A phenylalanine on a helix of the target sits at the center of this site, surrounded by the antibody's loops. The target is a STAS/SEC14 domain-containing protein from the Bacteroidota/Chlorobiota group, and the binder is an antibody Fv. All structures and binding outcomes here are computed, not measured.

Target sequence: MKYRINFQISGDFLKVELSGNYPLDKFKEISGDIDKVIDENGISKVLVDLRSFEGRFGVFDGITHIENFREESKLLQFAILDMPMNKEKNDFFENASFNRGYKVLFFYSEIEAKKWLGVENAGEFERVLEKEY

Starting binder: VH: DVQLQESGPSLVKPSQTLSLTCSVTGDSVTRGFWSWIRKFPGNRLEYMGYVLQDGSVVYNPSLKSRISITRDTSKNQYYLDLNSVTTEDTATYYCANVREGYWGQGTLVTVSA VL: DIVLTQSPATLSVTPGNSVSLSCRASQSVNYYLHWYQQKSHESPRLLIKAASELLSGIPSRFSGSGSGTDFTLSINSVETEDFGMYFCQQDDSLPLTFGGGTKLEIK

Co-folded model of the target and the binder:
Amino acid sequence: MKYRINFQISGDFLKVELSGNYPLDKFKEISGDIDKVIDENGISKVLVDLRSFEGRFGVFDGITHIENFREESKLLQFAILDMPMNKEKNDFFENASFNRGYKVLFFYSEIEAKKWLGVENAGEFERVLEKEY
Amino acid sequence: DVQLQESGPSLVKPSQTLSLTCSVTGDSVTRGFWSWIRKFPGNRLEYMGYVLQDGSVVYNPSLKSRISITRDTSKNQYYLDLNSVTTEDTATYYCANVREGYWGQGTLVTVSA
Amino acid sequence: DIVLTQSPATLSVTPGNSVSLSCRASQSVNYYLHWYQQKSHESPRLLIKAASELLSGIPSRFSGSGSGTDFTLSINSVETEDFGMYFCQQDDSLPLTFGGGTKLEIK
């Protein structure tokens, strides 16, 4: 099974688009790739678009991932764009992130996600990167 | 090796509180996901709730706030309190680490007048 | 709540033959489906994690397959120690749920 990561950058804003099939054993690699782009480009605001990505964390994997967030990520805003059918589990993950000091919110509208990040006027992407597996 | 052992009464009267203790050896109750699970007559299993690594607790909504799960990290134990029991709460109660698949031996609790 | 429906309820088999046990989820659980064995007077034992990952120490005659809503536990060449109850369990969503079980018994 294959998946693809697309990175688009505008100033301190990063849009990450994931598509394809979620491999349970690849999440650390995906998270590491995102963190590397964040660090290399001075990113403070991240939109992760999961709407074309198949598969999601189960309850325990999601909590384990949140528990392994690096401390530096507390300085960042993460907007996660998902499908409404995942809302109940996403609300649980959102609360778990908040209880640990992270600024992570789930959205079901790209407009609302960009509004919360304060990037609704980001127009020109300076860097487009793609990675396939 | 990780071992879990339930302890508590085997008989509880209706309307009383059922209180059980899980003693954990070989791992810390501050790690993993520690739960209470019960098996009814007829082999139906039900997750009652679990305590997360950060100490917060997630309950099965079917238990409608009559359940409480707590832990004592100094004794390496966690606890179940189930209030206002009825005969329908008669079951074998297990403590378990659901993420790792570790289970206690189970203790039969009968709710009877 | 996600309902897990196991079939058959009882499966009678002569040792040496192979069997397959079914678990159906009322909605997709992706690969978050696990298989337990429980023998009389024992606690449940995790056999297979994440639909197909055989745990260390579990005999290779056990295997799991499926994703989404349809899952199968297979036992190749059943041995006498395999008789007992088999449960599927999901941890995709809250509350965590179990199937009703399949009793594997000697024919």

Numbering runs sequentially along each chain. The central residue, target Phe60, lies in a hydrophobic patch with Val59, Ile63 and Phe92, bordered by Asp61, Thr64, Glu67, Lys89 and Arg100. Each variant is built on the current lead, initially the starting binder, and compared with it.

We begin with heavy-chain F33H in CDR-H1, where the phenylalanine packs against target Phe60 and Ile63. The sequence containing it is predicted to bind about as tightly, so the lead stays. Histidine keeps Phe60 and loses Ile63, while heavy-chain Arg99 gains a salt bridge to target Asp61. A smaller ring seems tolerable.

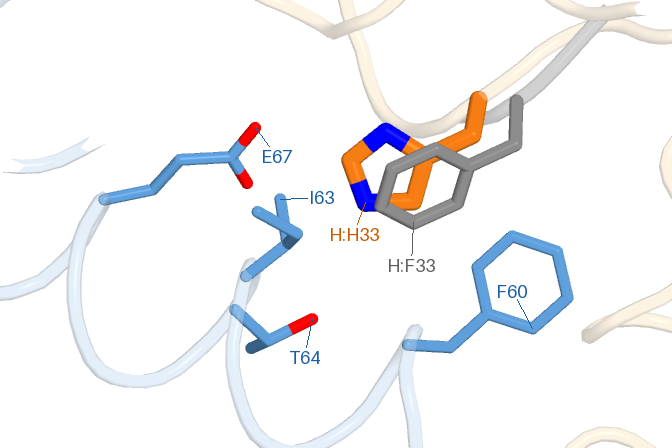
Heavy-chain F33H near target Phe60 and Ile63, with the old side chain gray, the new one orange and target residues blue. The close-ups each come from a single predicted structure, whose polar contacts are dashed; only those that persist from model to model count as bonds in the text.

Light-chain N30D and S93K replace residues that only graze the target, Asn30 at Gly55 and Arg56, and Ser93 at Val59. The predicted effect is much weaker binding, and the pair is dropped. No reliable bound arrangement emerges, so contacts cannot tell us which new charge matters.

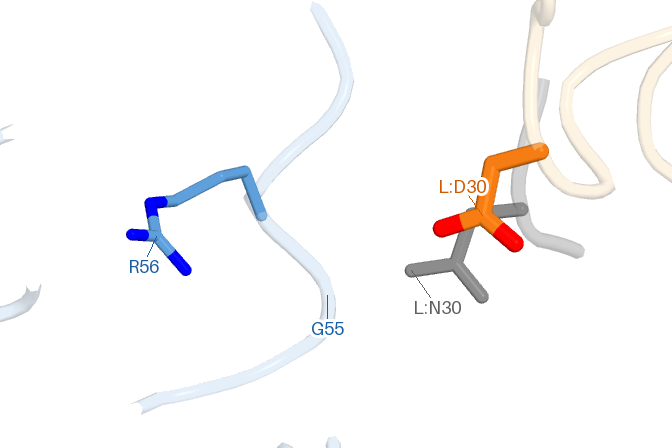
Light-chain N30D beside target Gly55 and Arg56.

Heavy-chain Q53H alters a CDR-H2 glutamine resting against target Glu67. Following this substitution, predicted binding is essentially unaltered, and the lead stands. Histidine adds a hydrogen bond to Glu67, which may be worth little when water can satisfy the same groups.

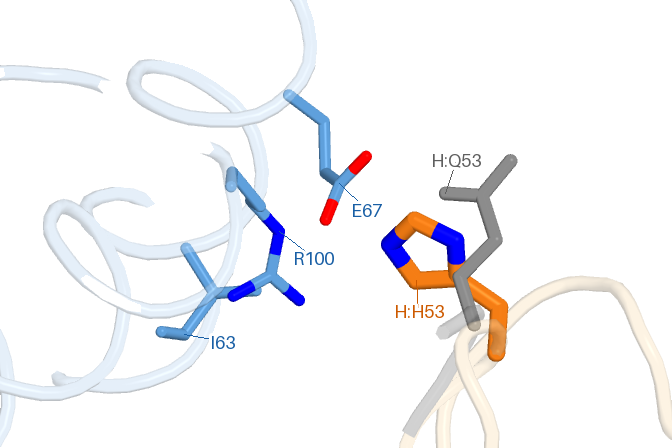
Heavy-chain Q53H with target Ile63, Glu67 and Arg100.

Next come light-chain Y31H and S93P. Tyr31 packs on target Leu24, and Ser93 brushes Val59. From what the model says, the pair likely diminishes binding greatly, and it is set aside. Again the complex is too uncertain to interpret. Both this pair and the earlier light-chain pair replace Ser93, which makes that position a suspect without isolating it.

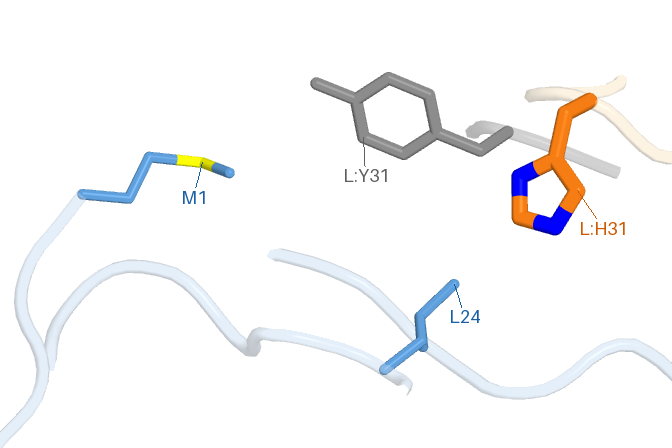
Light-chain Y31H near target Met1 and Leu24.

In CDR-H3, heavy-chain V98I and R99Q replace a valine touching target Phe60 and an arginine hydrogen-bonded to target Thr64. This variant is predicted to match the current lead, which is retained. Isoleucine still meets Phe60, while glutamine keeps the Thr64 bond, packs on Phe60 and bonds to its backbone. A positive charge therefore looks dispensable here.

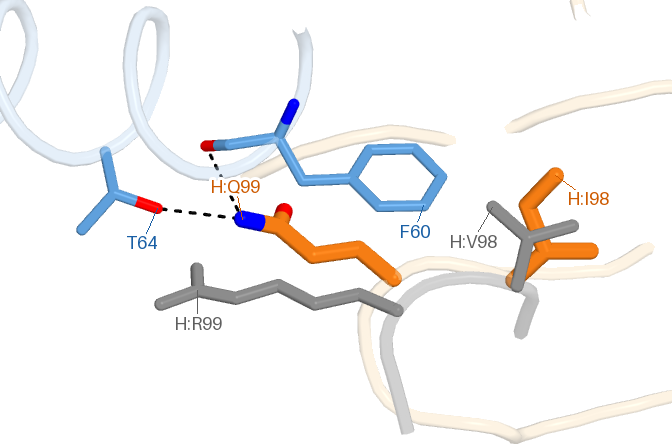
Heavy-chain V98I and R99Q with target Phe60 and Thr64.

Heavy-chain Q53P removes the glutamine beside target Glu67, and light-chain L94P replaces a CDR-L3 leucine lying on target Val59 and Phe92. Were the binder to take on both, the expected result would be improved binding, so this becomes the current lead. Pro53 makes no stable contact, Pro94 adds target Lys89 to the leucine's partners, and heavy-chain Arg99 pairs with target Asp61. Proline restricts the backbone and may help shape either loop, but we cannot divide the credit.

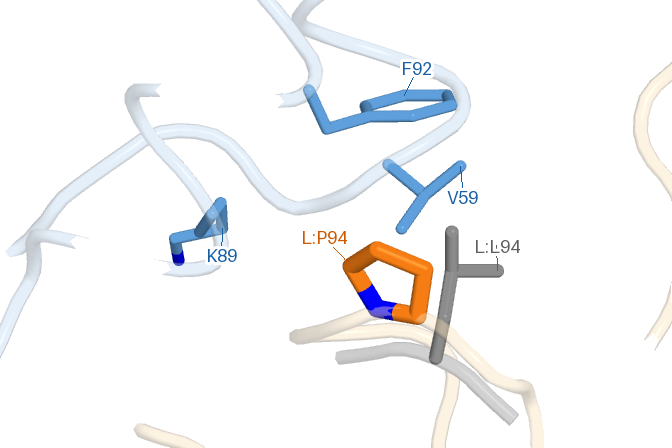
Light-chain L94P with target Val59, Lys89 and Phe92.

Heavy-chain F33H now returns alongside light-chain L96T. Phe33 touches target Phe60 and Ile63, and Leu96 touches Val59 and Phe60. The sequence containing both is predicted to bind far more loosely and is not kept. His33 holds only Phe60, Thr96 has no lasting contact, and heavy-chain Val98 loses Phe60. Since F33H alone was neutral in the starting binder, the likelier cause is threonine falling short of the hydrophobic patch.

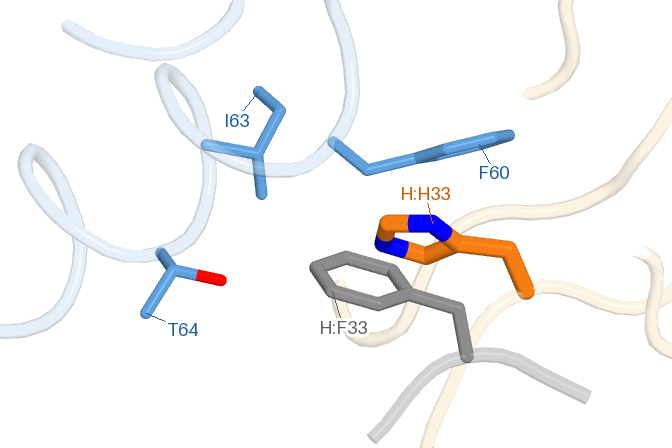
Heavy-chain F33H with target Phe60, Ile63 and Thr64.

Light-chain P94D exchanges the proline against target Val59, Lys89 and Phe92. The expected effect is that binding gets neither stronger nor weaker, and proline stays. Aspartate only skims Val59 and Phe92, suggesting that close packing at this position is not essential.

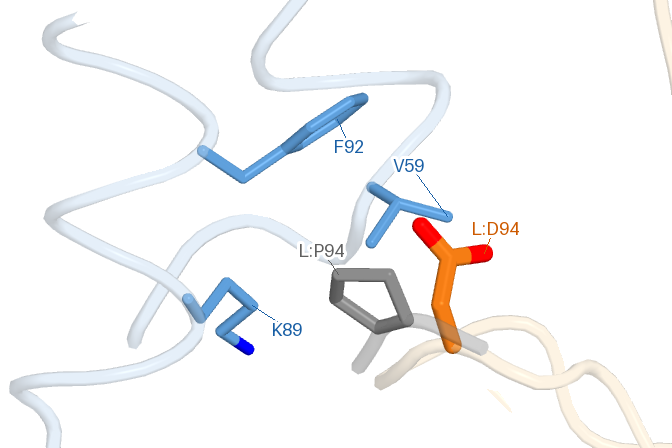
Light-chain P94D with target Val59, Lys89 and Phe92.

Heavy-chain F33Y adds a hydroxyl to the ring on target Phe60 and Ile63, while light-chain P94W replaces that same proline. Following these substitutions, predicted binding is reduced, so neither is adopted. Tyrosine keeps its packing and hydrogen-bonds to target Thr64 and Glu67, whereas tryptophan retains only Phe92. Its bulk may fit poorly, though the tyrosine could also carry a cost.

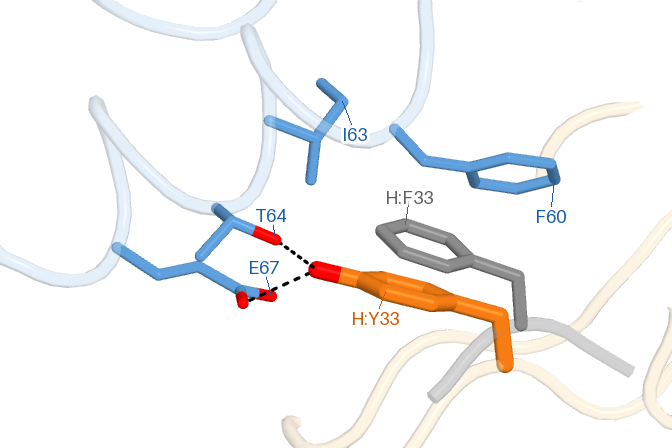
Heavy-chain F33Y with target Phe60, Ile63, Thr64 and Glu67.

Heavy-chain V98T makes the valine against target Phe60 more polar at nearly the same size. From what the model says, it likely enhances binding, and it joins the current lead. Threonine scarcely reaches Phe60, so the contacts do not explain the gain.

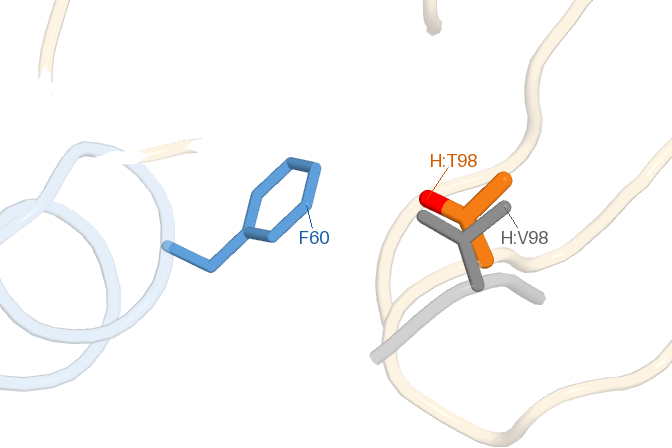
Heavy-chain V98T beside target Phe60.

Heavy-chain F33I and L52I change the ring on target Phe60 and Ile63 and a CDR-H2 leucine also on Ile63. This variant is predicted to underperform the current lead and is discarded. Both isoleucines keep those partners and Ile52 adds target Phe92, but light-chain Pro94 loses Phe92. Perhaps branched side chains fit less well than the originals, even when touching the same residues.

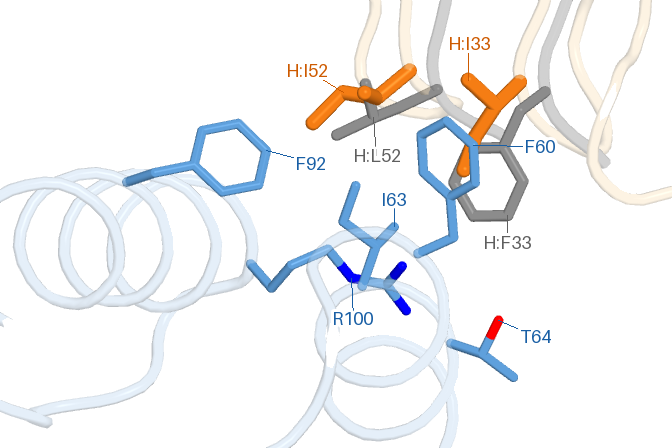
Heavy-chain F33I and L52I with target Phe60, Ile63 and Phe92.

Heavy-chain L52F enlarges the leucine on target Ile63, and R99G removes an arginine engaging target Phe60, Asp61 and Thr64. Were the binder to take on both, we would expect a loss of binding, so the lead is unchanged. Phe52 reaches Ile63 and Phe92, but Gly99 makes no consistent contact. Uncovering Phe60, loosening CDR-H3 or crowding CDR-H2 could each contribute.

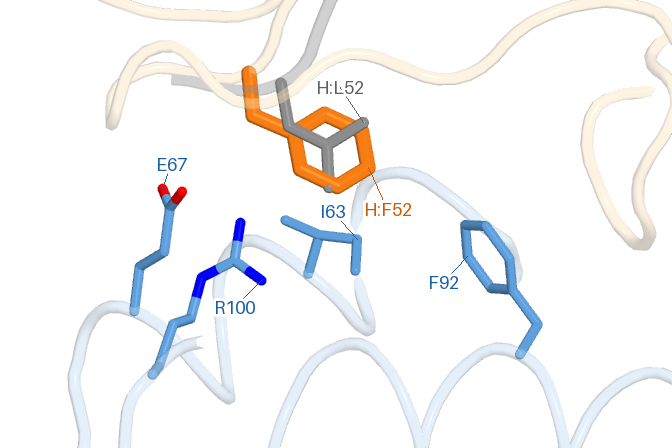
Heavy-chain L52F with target Ile63, Glu67 and Phe92.

Heavy-chain L52S and R99Q act on the same leucine and arginine, with the same initial contacts. The sequence containing them is predicted to bind more tightly and becomes the current lead. Ser52 and the backbone of heavy-chain Asp54 hydrogen-bond to target Glu67, although this brings two acidic side chains close. Heavy-chain Tyr50 takes over contact with target Ile63, and Gln99 keeps only Phe60. A small polar residue may let CDR-H2 settle against the helix, though neither substitution is tested alone.

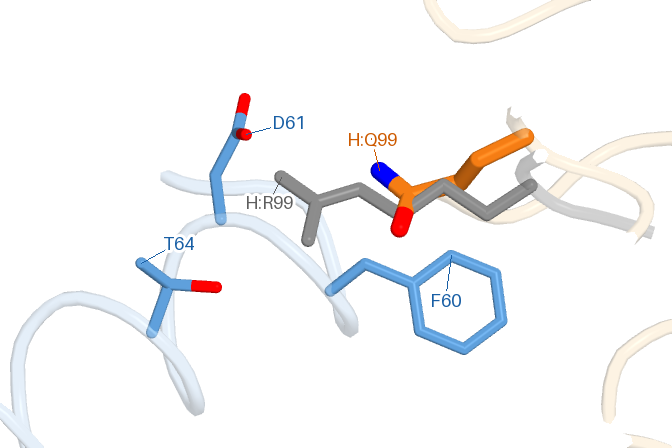
Heavy-chain R99Q with target Phe60, Asp61 and Thr64.

Light-chain L96F enlarges the leucine on target Val59 and Phe60. The predicted effect is far weaker binding, and leucine is retained. Phenylalanine touches the same residues and light-chain Asn30 gains a bond to the target Arg56 backbone, but the heavy chain loses its Glu67 hydrogen bonds and its Tyr50 contact with Ile63. The ring probably shifts the whole antibody. Considering L96T too, this position appears to need a closely matched size.

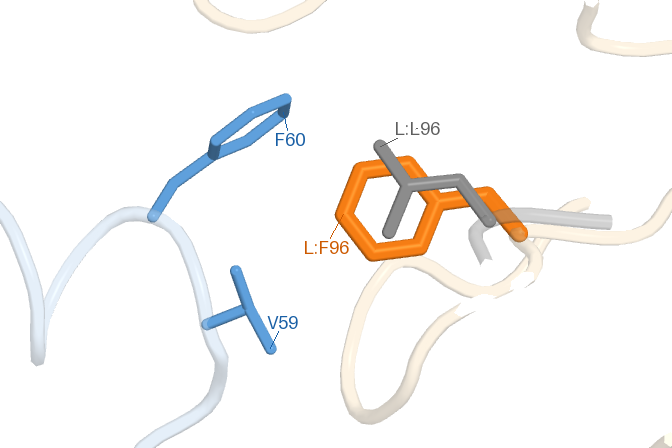
Light-chain L96F with target Val59 and Phe60.

Consider light-chain Y32F and D92T. Tyr32 packs on target Phe57, Gly58 and Asp61, hydrogen-bonding to Asp61 and the Gly58 backbone. Asp92 bonds to the Val59 backbone and forms a salt bridge with target Lys89. Following these substitutions, predicted binding is reduced, and they are left out. Phe32 packs on Phe57 and Gly58 without hydrogen bonds, while Thr92 still bonds to Lys89 but loses the charge pairing and the Val59 link. Either loss could explain the decline.

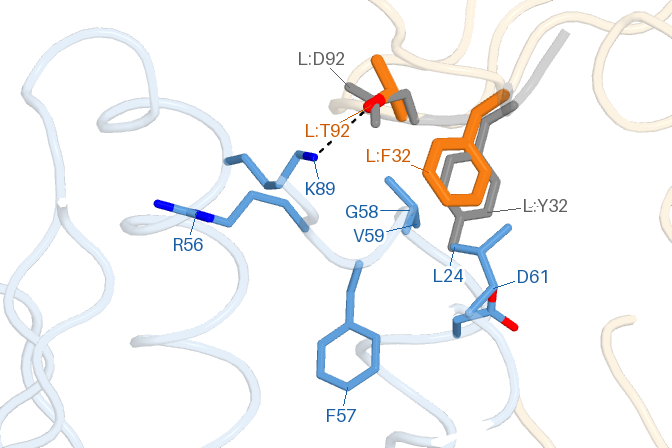
Light-chain Y32F and D92T with target Phe57, Gly58, Val59, Asp61 and Lys89.

The best design carries heavy-chain L52S, Q53P, V98T and R99Q with light-chain L94P. It has a confidently modelled interface and is predicted to bind far better than the start.

Final binder: VH: DVQLQESGPSLVKPSQTLSLTCSVTGDSVTRGFWSWIRKFPGNRLEYMGYVSPDGSVVYNPSLKSRISITRDTSKNQYYLDLNSVTTEDTATYYCANTQEGYWGQGTLVTVSA VL: DIVLTQSPATLSVTPGNSVSLSCRASQSVNYYLHWYQQKSHESPRLLIKAASELLSGIPSRFSGSGSGTDFTLSINSVETEDFGMYFCQQDDSPPLTFGGGTKLEIK

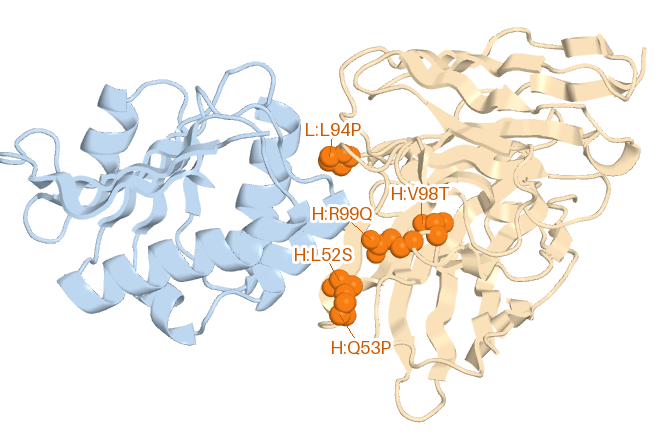
The final complex, with the target pale blue, the binder pale orange and side chains that differ from the start as orange spheres.

The predictions favor a close hydrophobic fit around target Val59, Phe60 and Ile63, supplied by rings at heavy-chain 33 and 50 and, most clearly, leucine at light-chain 96. Around this core they favor polar partners: light-chain Tyr32 for target Gly58 and Asp61, light-chain Asp92 for Lys89, heavy-chain Ser52 for Glu67, and heavy-chain Asp54 for Arg100. Threonine is preferred to valine at heavy-chain 98 and glutamine serves at 99, while the prolines at heavy-chain 53 and light-chain 94 are supported as a pair.

The predictions argue against a bulky ring at light-chain 96, and probably against a short polar residue there. On evidence from paired substitutions only, they also discourage tryptophan at light-chain 94, glycine at heavy-chain 99, and disturbing light-chain 30 to 32, 92 or 93. An added contact does not by itself promise tighter predicted binding.